The target is a bacterial transcriptional regulator.

Target sequence: MKDIDTKKSSITRLRKIEGQIKGIQRMVEEDKYCADILTQIVAAKSALNKVGGIILENYTKNCIKKDIIEGKDSEEAIQNLINIIIKYNN

Starting nanobody, numbered sequentially along the chain: QVQLVESGGGLVQAGGSLRLSCAASESGFIILRMGWFRQAPGPEREFVATINSDDGTTYYRNSVKGRFTISRDNAKNTVYLQMNNMKPEDTAVYYCAAVARTLIGPIRIEVYWGQGTQVTVSS

Predicted complex (target, then binder):
């Protein structure tokens, strides 16, 4: 249930971000004002960070068990989680 | 904010036992997972044990399985690390860690660390 909801929400948000990226491409192609292009880049960056937060929460809660079942040891899985969280917030 | 306060460290003879405690206080966050890491003289903190706050599932570093037990007080945001049959190799600064998400607003996932408590195992 929760994994399915996270998947659907993430895909929906990513599709919207895809549209935002395509819009930015058109602005660059049409030589739109640089500040306007950067404003749209900031919006897309923010939207992608939100998707990342949703996925990372699910990973923290639910996906570590899969990693261990698929052969990663507990130390590797947990250290990877910590490293990903630190990288993602930077 | 999440604040973590460790206690229970000290000096113990090889084969002995210690119990570490970590009390968590949070404002505006929900703790998803807690755990213990340790750092001996060397470059990196190493994972020791973790517990999922939702279902209580635990995982351990292989070298401590059967000797260390992580547990949680269900009524409190407090985790414990019971360390039995301790070895000189267990000597390190032990850090409590928590992975937490924001309670309201945009989702942020963060790692919080305590200040550490020294554990020394003498032969």
């Amino acid at each position: 249930m929760k994994d399915i909801d996270t998947k659907k929400s993430s895909i929906t948000r990513l599709r919207k971000i895809e549209g935002q990226i395509k819009g930015i491409q058109r602005m660059v192609e049409e030589d739109k004002y640089c500040a306007d292009i950067l404003t749209q880049i900031v919006a897309a960056k923010s939207a992608l960070n939100k998707v990342g937060g949703i996925i990372l929460e699910n990973y923290t809660k639910n996906c570590i068990k899969k990693d261990i079942i698929e052969g990663k040891d507990s130390e590797e899985a947990i250290q990877n989680l910590i490293n990903i969280i630190i990288k993602y917030n930077n | 904010q999440v604040q973590l306060v460790e206690s229970g460290g000290g000096l113990v003879q090889a084969g002995g036992s210690l119990r570490l405690s970590c009390a968590a206080s949070e404002s505006g966050f929900i703790i998803l997972r807690m755990g213990w890491f340790r750092q001996a003289p060397g470059p990196e903190r190493e994972f020791v044990a973790t517990i999922n706050s939702d279902d209580g599932t635990t995982y351990y570093r292989n070298s401590v399985k059967g000797r260390f037990t992580i547990s949680r007080d269900n009524a409190k945001n407090t985790v414990y690390l019971q360390m039995n049959n301790m070895k000189p190799e267990d000597t390190a600064v032990y850090y409590c860690a928590a992975v937490a998400r924001t309670l309201i607003g945009p989702i942020r996932i963060e790692v919080y660390w305590g200040q550490g408590t020294q554990v020394t195992v003498s032969s």

All structures and binding effects here come from computation, not from experiment.

## Design 1: N52F

Problem: What does N52F, in the nanobody's CDR2, do to the starting design?

Solution: Predicted affinity is higher. With Asn52, the nanobody has no reliably modelled position on the target. With Phe52 it has one, and the ring lies against target Ile64 and Lys65. An isoleucine and the carbon stem of a lysine probably suit a nonpolar ring better than a small polar amide. This design becomes the reference.

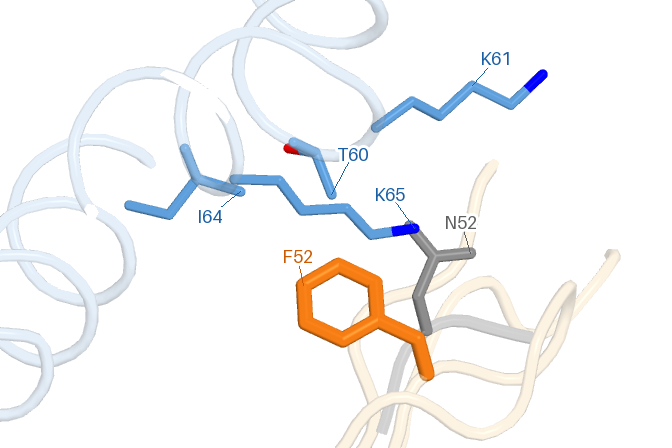
N52F beside target Thr60, Lys61, Ile64 and Lys65, with the old side chain gray, the new one orange and target residues blue. In every panel, a dashed line is a polar contact in that particular model; the discussion ignores those that don't recur across predictions.

## Design 2: I109L

Problem: Leucine and isoleucine are isomers, so does I109L in CDR3 matter?

Solution: The design is a poorer predicted binder. In the reference, Ile109 touches target Leu56, Glu57 and Ile85, and makes a backbone hydrogen bond to target Asn89. With leucine, the placement becomes uncertain. Moving the branch one carbon away from the backbone may spoil the fit, so Ile109 stays.

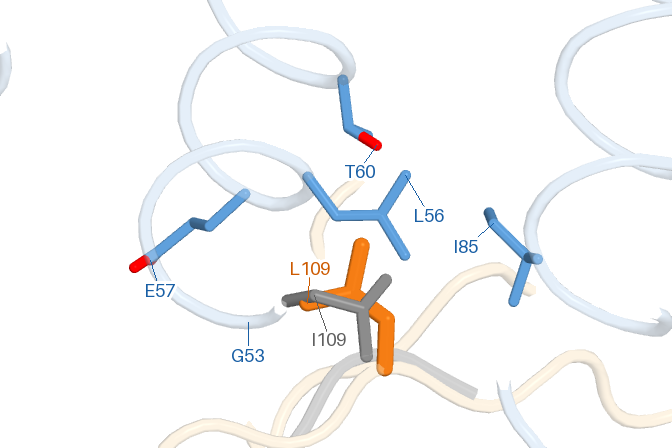
I109L near target Leu56, Glu57 and Ile85.

## Design 3: V111F

Problem: How does a larger hydrophobic residue fare in CDR3, with V111F?

Solution: Predicted affinity is much lower. Val111 nestles against target Ile82, Ile85 and Ile86, whereas the phenylalanine version yields no dependable complex. Both side chains are nonpolar, so the likely trouble is a rigid ring too bulky for this spot.

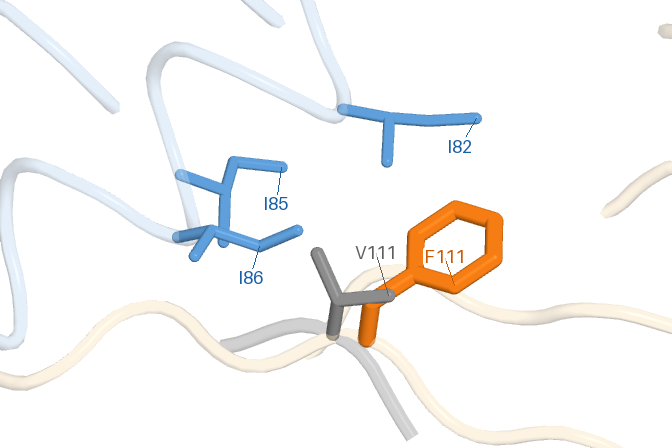
V111F beside target Ile82, Ile85 and Ile86.

## Design 4: V99A

Problem: What follows from trimming a CDR3 side chain with V99A?

Solution: The result is a far poorer predicted binder. Val99 contacts target Thr60 and Ile85, and with alanine the binding arrangement is unresolved. Removing two methyl groups plausibly leaves a gap where valine fills the space between the proteins.

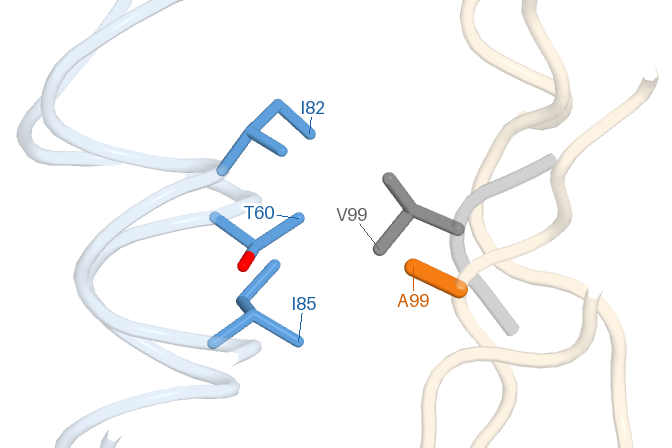
V99A with target Thr60, Ile82 and Ile85.

## Design 5: F52Y

Problem: F52Y adds a single hydroxyl to the CDR2 ring. What is the effect?

Solution: Predicted affinity falls sharply. Phe52 rests against target Ile64 and Lys65, but Tyr52 leaves the complex poorly defined. The hydroxyl may lack room or a hydrogen-bond partner. Together with the original asparagine, this suggests that the site prefers a wholly nonpolar side chain.

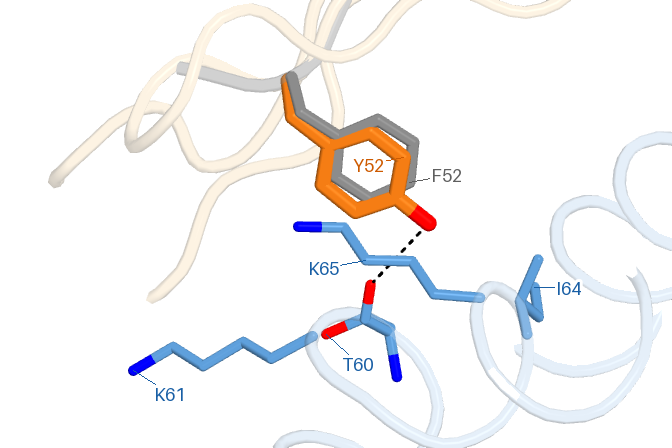
F52Y near target Thr60, Lys61, Ile64 and Lys65.

## Design 6: V99K

Problem: What happens when V99K puts a long, charged residue into CDR3?

Solution: This is a much poorer predicted binder. Valine's contacts with target Thr60 and Ile85 give way to an uncertain placement. Lysine would probably have to bury its charge in a tight, largely nonpolar space. Considering alanine too, the position seems to need both the size and the hydrophobicity of valine.

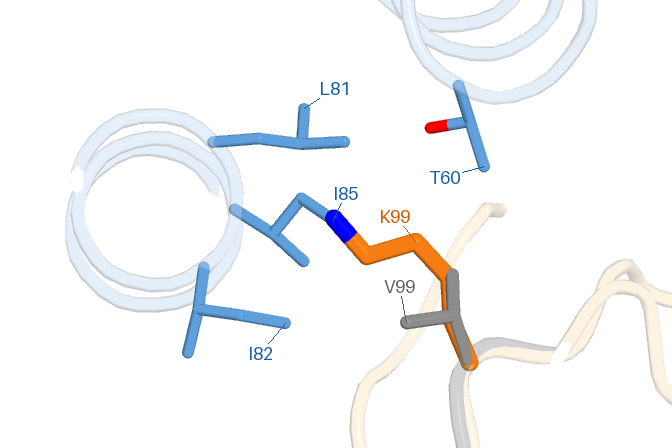
V99K laid onto the reference's pose, with target Thr60, Leu81, Ile82 and Ile85.

## Design 7: Y59I

Problem: How does exchanging an aromatic residue for an aliphatic one, Y59I in CDR2, turn out?

Solution: Predicted affinity is far lower. Tyr59 leans on target Ile68 and Ser74, while the isoleucine version has no trustworthy docked structure. Tyrosine's long, flat ring may cover this partly polar surface in a way that a shorter, branched chain cannot.

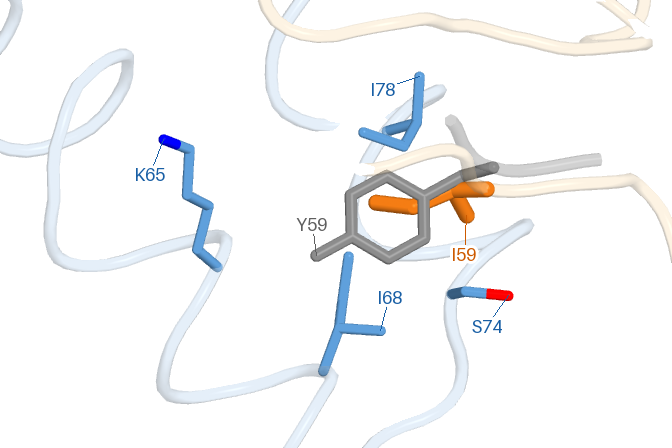
Y59I among target Lys65, Ile68, Ser74 and Ile78.

## Design 8: D55E

Problem: D55E keeps a negative charge in CDR2 but lengthens the side chain. Does that make a difference?

Solution: Predicted affinity is lower. Asp55 forms a salt bridge with target Lys65, and with glutamate the nanobody is no longer placed with confidence. The extra methylene may misposition the charge or disturb the loop's shape.

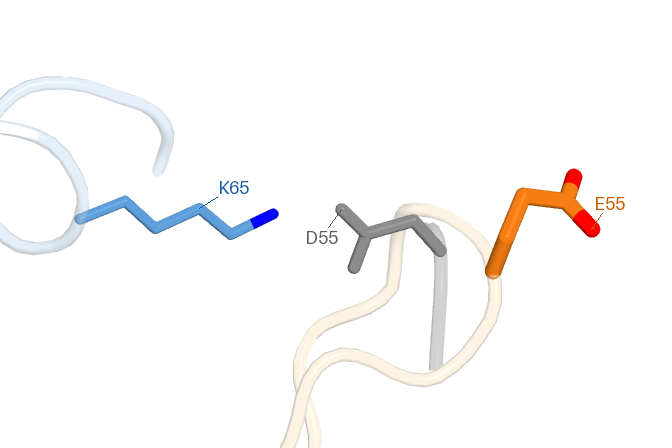
D55E next to target Lys65.

## Design 9: R101H

Problem: What does R101H do in CDR3?

Solution: It gives a far poorer predicted binder. Arg101 lies along target Glu57 and forms a salt bridge with it, whereas His101 produces no convincing complex. Histidine is shorter and mostly uncharged at neutral pH, so it probably supplies neither the reach nor the charge that this pairing needs.

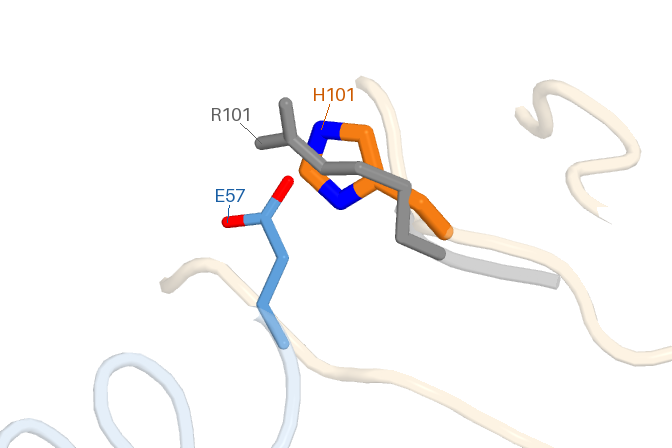
R101H laid onto the reference's pose, beside target Glu57.

## Design 10: L32Y

Problem: How does the nanobody respond to L32Y in CDR1?

Solution: Predicted affinity is about the same. Leu32 touches target Thr60 and Lys61. Tyr32 keeps both contacts, and also touches and hydrogen-bonds to target Glu57. However, the nanobody's Arg101 loses its close packing against that glutamate, so gain and loss may cancel. An added hydrogen bond need not be a net benefit, and the reference keeps Leu32.

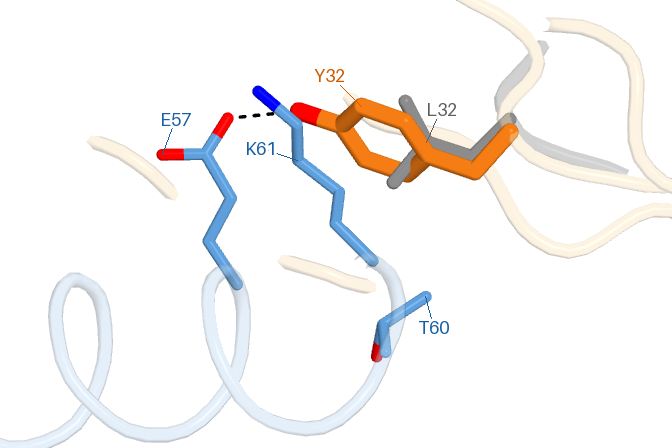
L32Y with target Glu57, Thr60 and Lys61.

## Design 11: D55S

Problem: What comes of D55S, which puts a small neutral residue in CDR2?

Solution: Predicted affinity drops steeply. Serine cannot reproduce the salt bridge from Asp55 to target Lys65, and the modelled complex becomes unreliable. Since glutamate costs less than serine, a reasonable reading is that charge matters most here, with aspartate's length also contributing.

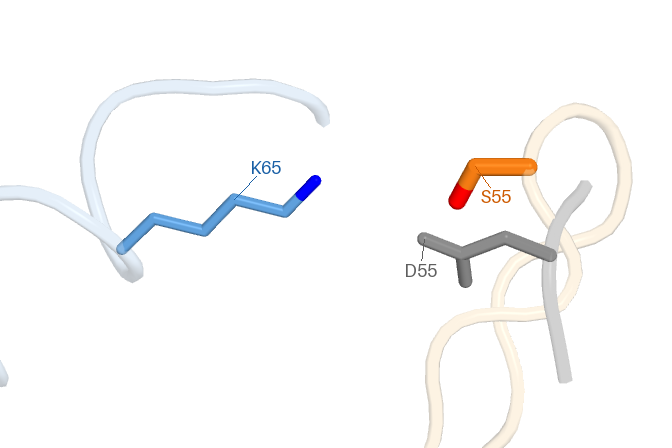
D55S next to target Lys65.

## Design 12: Y59R

Problem: Where does Y59R, a positive charge in CDR2, leave the design?

Solution: It is a much poorer predicted binder. Tyr59 contacts target Ile68 and Ser74, but no clear binding arrangement emerges with arginine. Neither a branched hydrophobic chain nor a long charged one substitutes for tyrosine, which points to the aromatic ring's shape as the likely requirement.

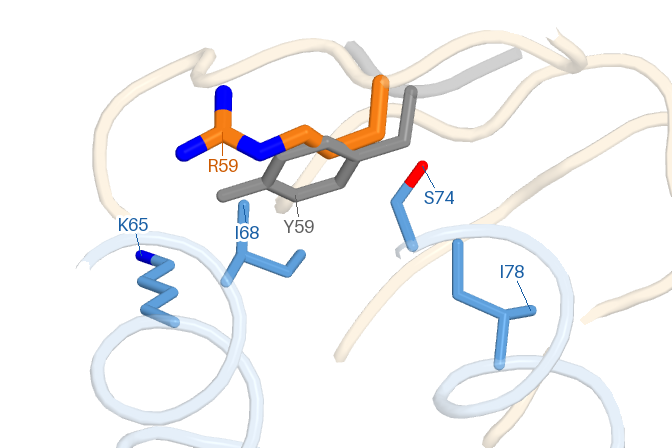
Y59R among target Lys65, Ile68, Ser74 and Ile78.

## Design 13: I109Y

Problem: What is the effect of bringing an aromatic ring into CDR3 with I109Y?

Solution: Predicted affinity is much lower. Ile109 fits against target Leu56, Glu57 and Ile85, with a backbone hydrogen bond to target Asn89, while Tyr109 leaves the nanobody's position in doubt. Like leucine, tyrosine lacks a branch next to the backbone, and its added bulk may explain the heavier penalty.

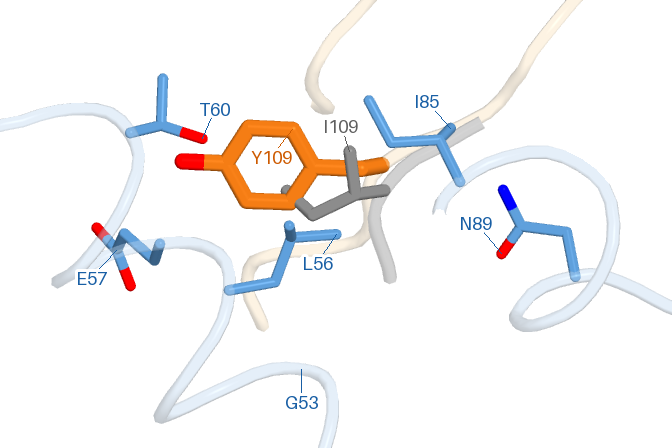
I109Y near target Leu56, Glu57, Ile85 and Asn89.

## Design 14: I109V

Problem: And what if I109V shortens that same CDR3 residue by one carbon?

Solution: The design is a better predicted binder. Val109 retains isoleucine's contacts with target Leu56, Glu57 and Ile85, and the backbone hydrogen bond to target Asn89. Elsewhere, nanobody Leu32 reaches target Glu57 and nanobody Arg33 hydrogen-bonds to the backbone of target Lys61, while nanobody Asn62 loses its hydrogen bond to target Asp73.

Valine and isoleucine both branch at the beta carbon, which favors an extended backbone. The site appears to prefer that shape, and the smaller version may let the nanobody settle more comfortably. I109V joins N52F in the reference.

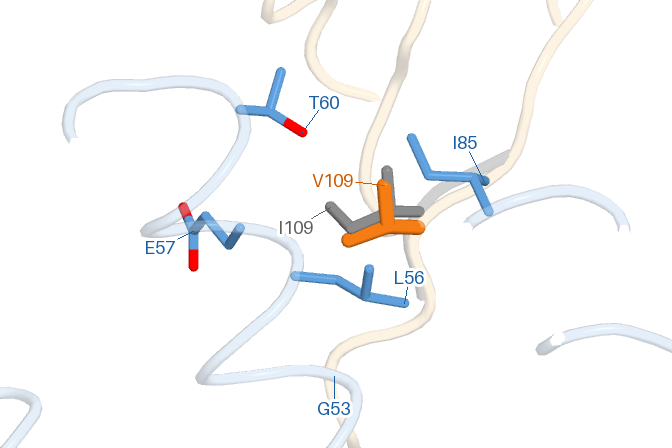
I109V near target Leu56, Glu57 and Ile85.

## Design 15: R33M

Problem: R33M replaces a charged CDR1 residue with a flexible nonpolar one. What results?

Solution: Predicted affinity is higher. Arg33 touches target Thr60 and hydrogen-bonds to the backbone of target Lys61, whereas Met33 only grazes target Leu81 and Ile82. Nanobody Phe52 gains contacts with target Thr60 and Ile78, and nanobody Asn62 recovers its bond to target Asp73. Meanwhile, nanobody Leu32 loses touch with target Glu57, and nanobody Tyr59 with target Ile78.

Methionine's own contacts hardly explain the gain. Removing a bulky charge from the interface may instead let Phe52 sit closer. R33M is carried into the reference.

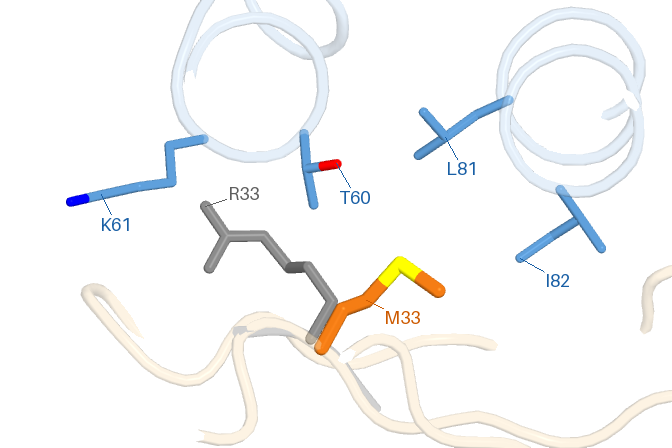
R33M with target Thr60, Lys61, Leu81 and Ile82.

## Design 16: V111I

Problem: What does one extra carbon in CDR3 do, with V111I?

Solution: Predicted affinity is essentially unchanged. Val111 touches target Ile82, Ile85 and Ile86. Ile111 keeps the first two and loses the third, while nanobody Tyr59 regains contact with target Ile78. The site seems to tolerate a modest branched extension, though not phenylalanine's ring. The reference keeps Val111.

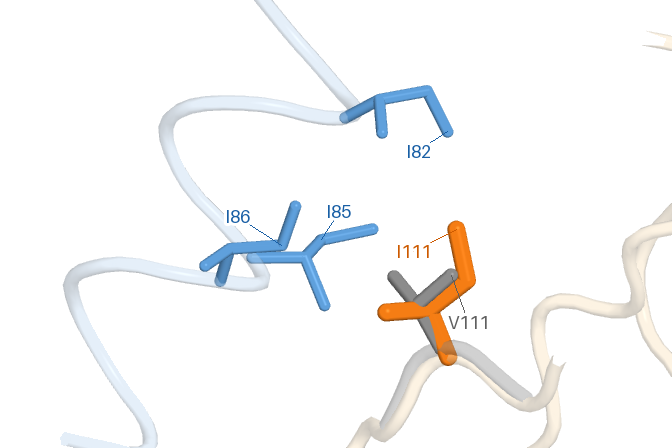
V111I beside target Ile82, Ile85 and Ile86.

## What this target wants

The best design overall is Design 15, carrying R33M, N52F and I109V. It is a far better predicted binder than the starting nanobody, and its interface is modelled with confidence.

Final sequence: QVQLVESGGGLVQAGGSLRLSCAASESGFIILMMGWFRQAPGPEREFVATIFSDDGTTYYRNSVKGRFTISRDNAKNTVYLQMNNMKPEDTAVYYCAAVARTLIGPIRVEVYWGQGTQVTVSS

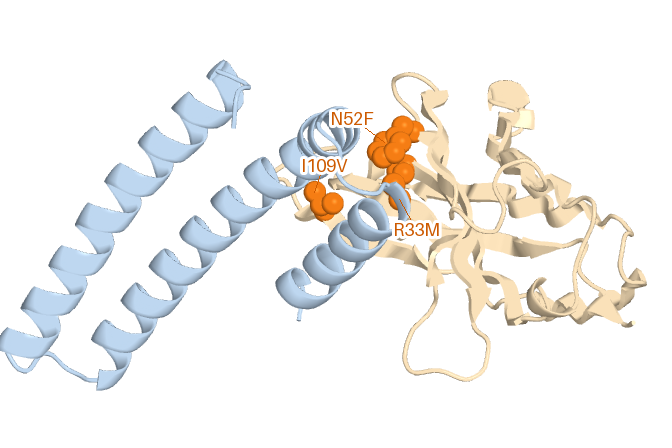
The whole final complex, with the target pale blue, the nanobody pale orange and the side chains that differ from the start as orange spheres.

The predictions favor closely fitted nonpolar side chains against the target's helices. In CDR3, compact beta-branched residues suit the surface around target Ile85: valine at 99 and 109, and valine or isoleucine at 111. In CDR2, they favor Phe52 against target Thr60, Ile64, Lys65 and Ile78, and Tyr59 against target Ile68 and Ser74. In CDR1, methionine is preferred to arginine at 33, while position 32 accepts leucine or tyrosine.

Charges are favored where they meet a partner at a suitable distance: nanobody Asp55 with target Lys65, and nanobody Arg101 with target Glu57. The model also pairs nanobody Asp54 with target Lys65 and nanobody Arg61 with target Glu75. Framework residues Phe37 and Trp113 cover target Ile82, and framework Phe47 covers target Ile78, although none of these further positions is tested by a change.

On the nanobody, the predictions argue against rings at 109 and 111, leucine at 109, alanine or lysine at 99, a polar group at 52, losing the ring at 59, and altering the charge or reach of Asp55 and Arg101. Even a change that looks conservative can lower predicted affinity, so shape deserves as much attention as chemical class.